Researcher: The target is a DUF5666 domain-containing protein from Verrucomicrobiae.

Target sequence: MKKLIALAAALMVANASYAGCGLKVPVSGEVKAYSAEKKELTVGTTAVTLAATVKITDAQGKEVKAADLVGKKVTVSTDKHNKKGESVAIQK

Starting nanobody, numbered sequentially: QVQLQESGGGLVQAGGSLRLSCAASGTISSIDFMGWYRQAPGKEREFVATINRDGVTLYADSVKGRFTISRDNAKNTVYLQMNSLKPEDTAVYYCAVALDYYSDEDYWGQGTQVTVSS

Modeller: All structures and outcomes here are predicted rather than measured, so real binding may differ.

Researcher: What does the first step, Glu105Asp in the binder's CDR3, do?

Modeller: It is predicted to be tolerated, ranking about level with the start. Neither side chain makes a lasting contact with the target, which may be why shortening the acid matters so little. The starting design remains the template, the best so far and the basis for the next substitution.

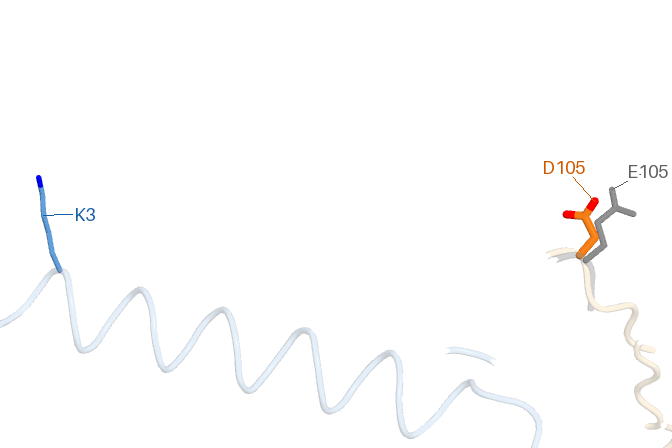
Glu105Asp is shown with target Lys3, with the old side chain gray, the new one orange and the target residue blue. In every panel, a dashed line is a polar contact in that particular model; the description keeps to bonds found in a majority of the models.

Researcher: And Tyr101Gln, in the same loop?

Modeller: That ranks far lower. The tyrosine lies against target Val27, Thr46 and Thr78 and hydrogen-bonds to the Lys83 backbone, whereas glutamine only grazes the target. The pose shifts, and binder Asn52 loses both its hydrogen bonds. The ring probably anchors the loop in a way a slender polar side chain cannot.

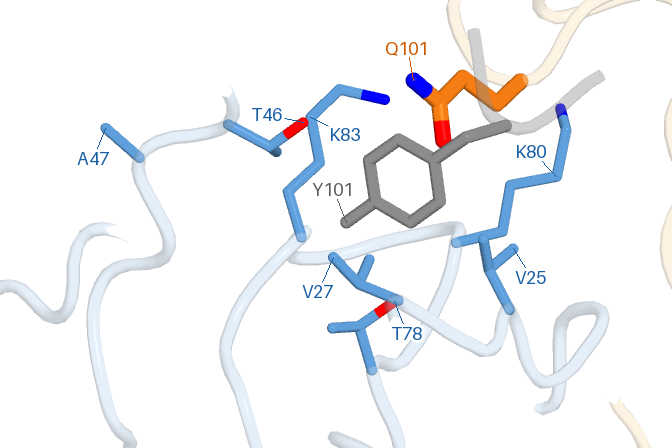
Tyr101Gln is shown with target Val27, Thr46, Thr78 and Lys83.

Researcher: How does Leu58Lys in CDR2 fare?

Modeller: It is predicted to be severely damaging. Leucine rests against target Lys24, Pro26 and Ser77, but with lysine the binder cannot be placed reliably, so there are no new contacts to compare. A positive charge beside target Lys24 is a plausible cause.

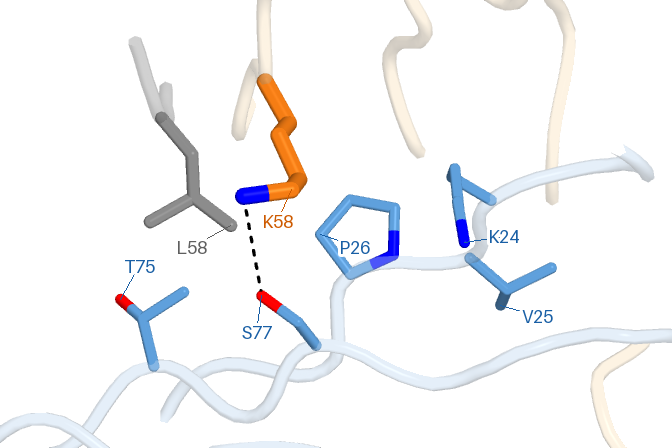
Leu58Lys appears with target Lys24, Pro26 and Ser77.

Researcher: What about Thr50Met, also in CDR2?

Modeller: It outperforms the template in silico. Threonine touches target Lys24 and Pro26 and hydrogen-bonds to the Lys24 backbone. Methionine gives up that bond and spreads over Leu23, Val25 and Pro26, while binder Leu58 also reaches target Val25. Covering this nonpolar stretch seems worth more than the hydrogen bond. Met50 joins the template.

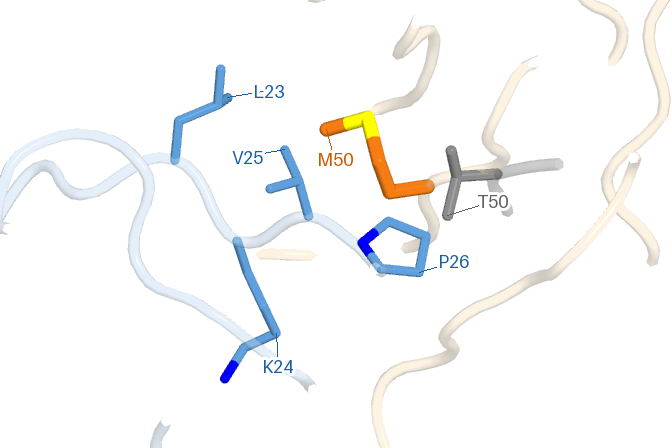
Thr50Met is drawn beside target Leu23, Lys24, Val25 and Pro26.

Researcher: What happens with Asp106Glu in CDR3?

Modeller: This substitution is predicted to be advantageous. Both acids touch target Leu23, but aspartate's salt bridge with Lys80 gives way to packing and a hydrogen bond with His81, presumably through the reach of the extra methylene. Binder Asp100 gains a backbone hydrogen bond to target Lys80, while binder Met50 leaves target Leu23. The template now carries Met50 and Glu106.

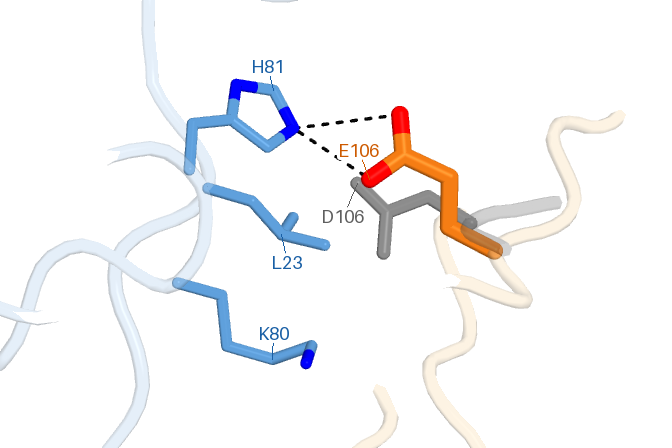
Asp106Glu is shown among target Leu23, Lys80 and His81.

Researcher: And Ser103Glu, nearby in that loop?

Modeller: It ranks lower than the template. Either residue bonds to target Lys80 through its own backbone, so the new acid adds no contact. Meanwhile, binder Glu106 loses its hold on target His81. Another negative charge may unsettle an already acidic loop, and Ser103 stays.

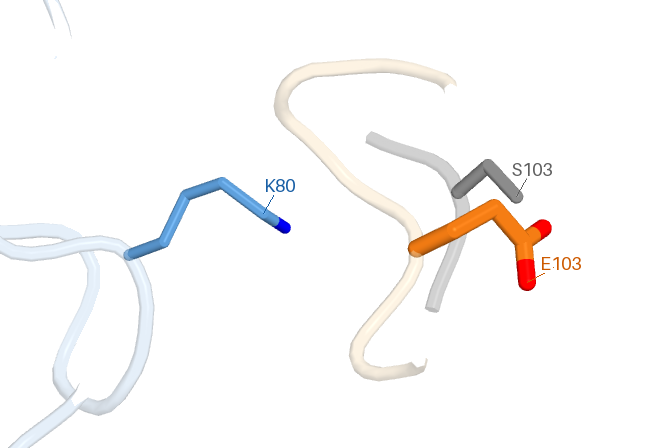
Ser103Glu appears beside target Lys80.

Researcher: Back in CDR2, what does Met50Val do?

Modeller: It underperforms by a wide margin in silico. Valine touches target Lys24 and Pro26 instead of Val25 and Pro26. Binder Asn52 also loses its hydrogen bonds, and binder Val56 parts from target Thr75. Being nonpolar is apparently not enough: a short side chain that branches next to the backbone may fit poorly here.

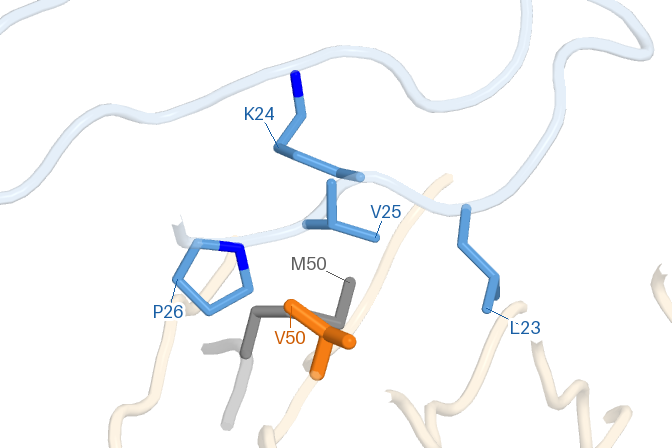
Met50Val is drawn with target Leu23, Lys24, Val25 and Pro26.

Researcher: How about Val56Met, further along CDR2?

Modeller: That is predicted to be damaging. Valine sits against target Ser28 and Thr75, while methionine keeps Ser28 but trades Thr75 for Gln91. Binder Met50 regains target Leu23 without making up the difference. The compact valine seems better matched to these two strand residues, and it is retained.

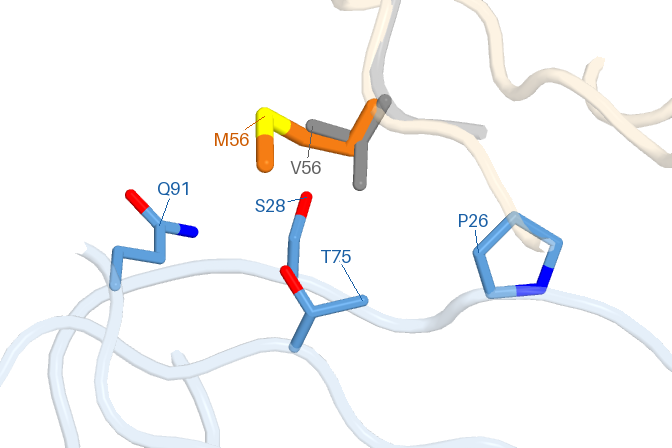
Val56Met is shown with target Ser28, Thr75 and Gln91.

Researcher: What is the result of Met50Ala?

Modeller: It ranks lower. Alanine keeps target Pro26 but loses Val25, and binder Leu58 loses target Lys24 and Val25. This suggests that methionine both covers the strand and supports its neighbor's packing. The penalty is smaller than with valine, so size alone does not explain this position.

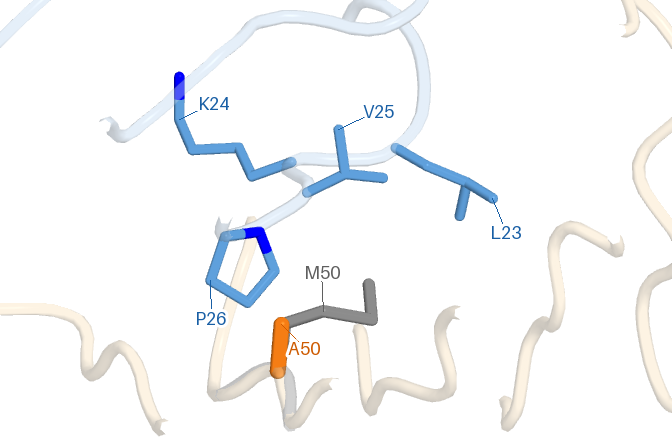
Met50Ala appears with target Leu23, Lys24, Val25 and Pro26.

Researcher: And Glu106Ser in CDR3?

Modeller: The substitution is predicted to be highly damaging. Serine still touches target Leu23, but the packing and hydrogen bond with His81 disappear and the binder settles differently on the target. Length and charge are removed together, so either could account for the loss.

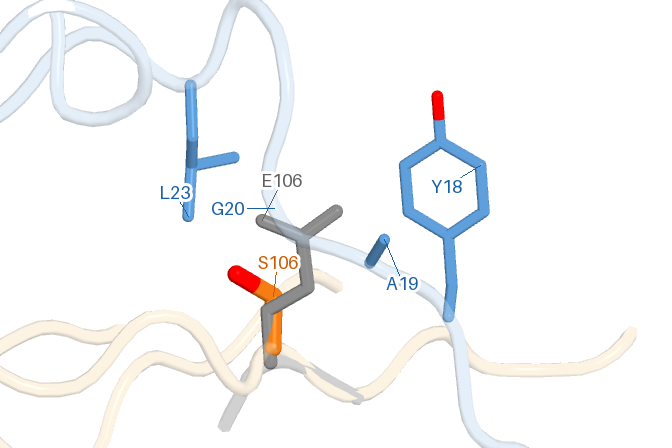
Glu106Ser is shown with target Tyr18, Ala19, Gly20 and Leu23, with the old binder laid onto the new pose.

Researcher: Where does Tyr101Asp come out?

Modeller: It ranks far lower. In the current template, the tyrosine contacts target Val27, Thr46, Thr78 and Lys83, with hydrogen bonds to Lys80 and the Lys83 backbone. The aspartate variant has no dependable predicted pose. A small charged group is probably a poor replacement for a broad ring on this partly nonpolar surface.

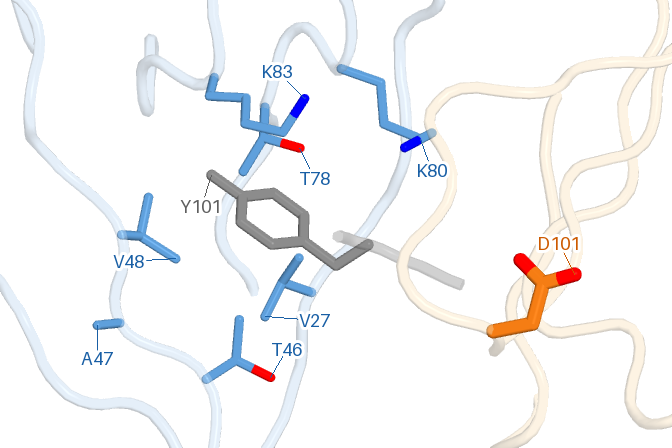
Tyr101Asp is laid onto the earlier design's pose, beside target Val27, Thr46, Thr78, Lys80 and Lys83.

Researcher: What about the adjacent position, with Tyr102His?

Modeller: In silico, it strongly underperforms the template. Tyrosine leans on target Thr46 and hydrogen-bonds to the Ala47 backbone, while histidine makes only glancing contacts. Binder Tyr101 picks up target Val48, but binder Glu106 loses target His81. The smaller ring may fail to reach the strand, with effects along CDR3.

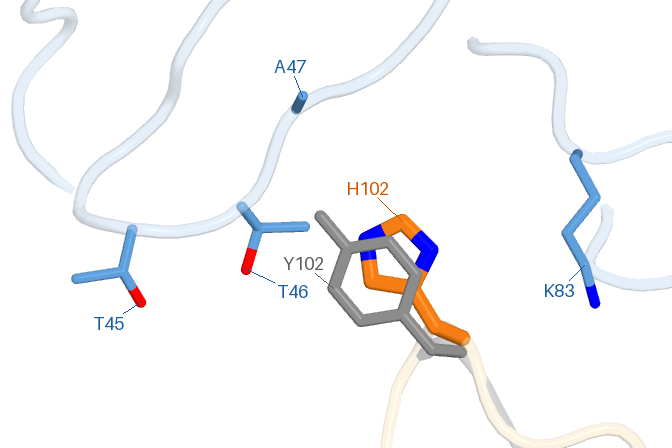
Tyr102His is drawn with target Thr45, Thr46, Ala47 and Lys83.

Researcher: How does Asn52Tyr in CDR2 compare?

Modeller: It ranks much lower. Asparagine touches target Pro26 and hydrogen-bonds to its backbone and to Ser28, whereas tyrosine merely brushes Pro26. Over in CDR3, binder Tyr102 also loses target Thr46 and Ala47. The site seems to suit a small amide, which can both donate and accept hydrogen bonds, better than a bulky ring.

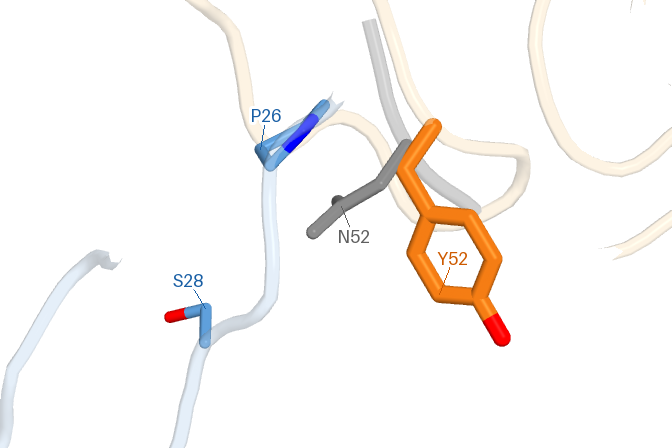
Asn52Tyr appears beside target Pro26 and Ser28.

Researcher: What does Met50Thr do, now that the binder has Glu106?

Modeller: Restoring threonine is predicted to be very damaging. The hydrogen bond to the target's Lys24 backbone returns, but contact with Val25 goes. Binder Leu58 loses target Lys24 and Val25, and binder Glu106 no longer packs against target His81. Threonine and valine both branch at the beta carbon and both cost more than alanine, which points to that shape as a liability.

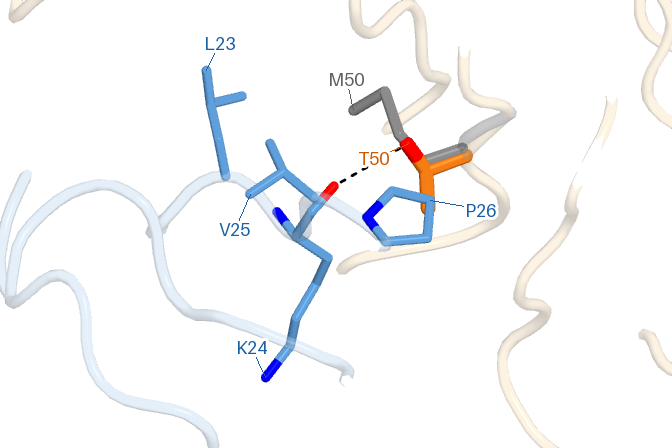
Met50Thr is shown against target Leu23, Lys24, Val25 and Pro26.

Researcher: And Tyr102Leu in CDR3?

Modeller: It ranks far lower than the template. Leucine loses the contact with target Thr46 and the bond to the Ala47 backbone, and only skims Lys80 and Lys83. Binder Glu106 again lets go of target His81. Since neither histidine nor leucine can stand in, the position probably depends on tyrosine's combination of reach, ring and hydroxyl.

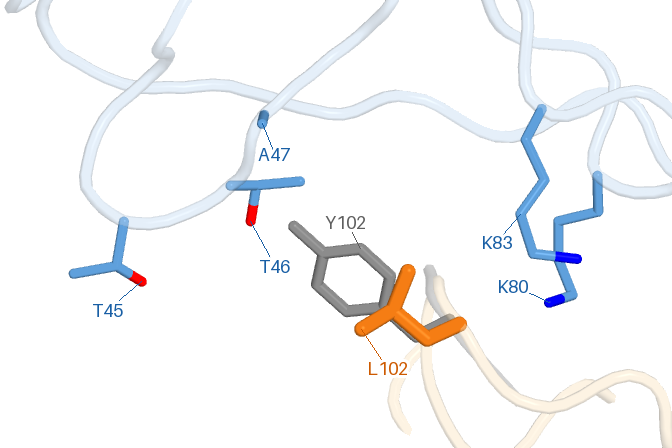
Tyr102Leu is drawn with target Thr46, Ala47, Lys80 and Lys83.

Researcher: What comes of Leu58Ile in CDR2?

Modeller: It is predicted to be tolerated, with about the same rank. Isoleucine meets the same target residues as leucine: Lys24, Val25, Pro26 and Ser77. A few CDR3 contacts change with no clear net effect. A nonpolar side chain of this size appears sufficient, and the template keeps Leu58.

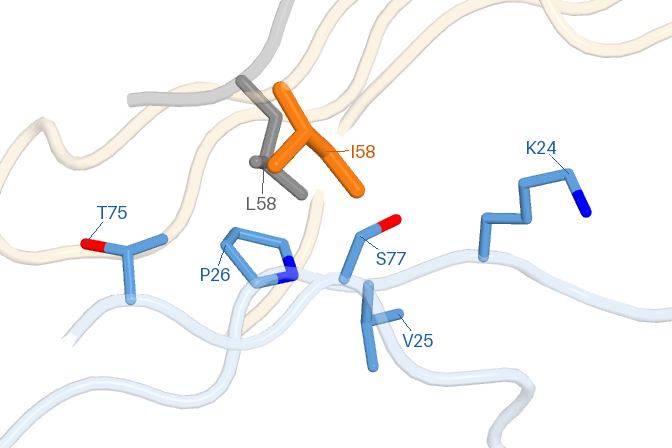
Leu58Ile appears with target Lys24, Val25, Pro26 and Ser77.

Researcher: How does Tyr101Trp in CDR3 fare?

Modeller: It outperforms the template in silico and is carried forward. Tryptophan keeps the contacts with target Val27, Thr46, Thr78 and Lys83 and the backbone bond to Lys80, and adds Val25 and Val48. The hydrogen bond to the Lys83 backbone goes, as does binder Tyr102's contact with target Thr46. The larger ring's wider nonpolar coverage probably outweighs those losses.

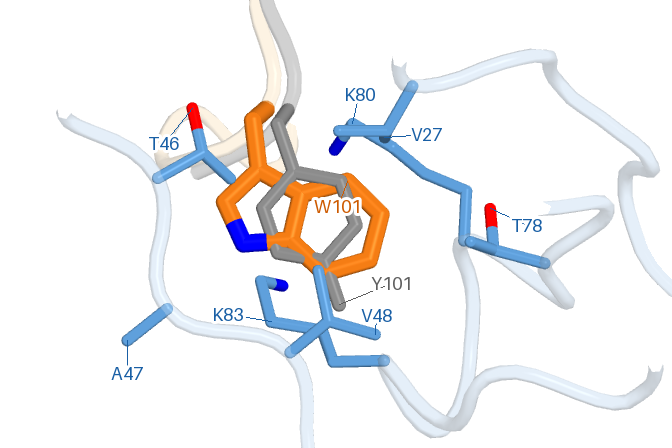
Tyr101Trp is shown among target Val27, Thr46, Val48, Thr78, Lys80 and Lys83.

Researcher: Which design is best overall?

Modeller: The one combining Thr50Met, Tyr101Trp and Asp106Glu. It ranks far higher than the start, and its interface is predicted with confidence.

Final sequence: QVQLQESGGGLVQAGGSLRLSCAASGTISSIDFMGWYRQAPGKEREFVAMINRDGVTLYADSVKGRFTISRDNAKNTVYLQMNSLKPEDTAVYYCAVALDWYSDEEYWGQGTQVTVSS

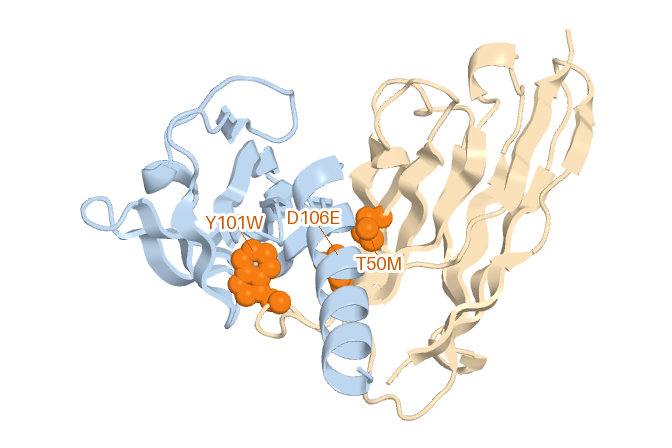
The whole final complex is shown with the target pale blue, the binder pale orange and the changed side chains Met50, Trp101 and Glu106 as orange spheres.

Researcher: So what does this target want from a binder?

Modeller: The predictions favor nonpolar coverage of the target strand from Lys24 to Ser28, along with well-placed hydrogen bonds. In the binder's CDR2, that means a long, unbranched methionine at 50, a small amide at 52, a compact valine at 56, and leucine or isoleucine at 58.

In CDR3, they favor a large aromatic at 101, preferably tryptophan, a tyrosine at 102 to bond with the target's Ala47 backbone, and a glutamate at 106 to reach target His81. Binder Asp104 pairs with target Lys83, while binder Phe33, Tyr37, Arg45, Phe47 and Trp108 line the target from Cys21 to Pro26, though no step tests their importance.

The predictions argue against short or beta-branched residues at binder position 50, a bulky ring at 52, methionine at 56 and lysine at 58. They also disfavor smaller polar residues at 101, histidine or leucine at 102, an added acid at 103 and serine at 106.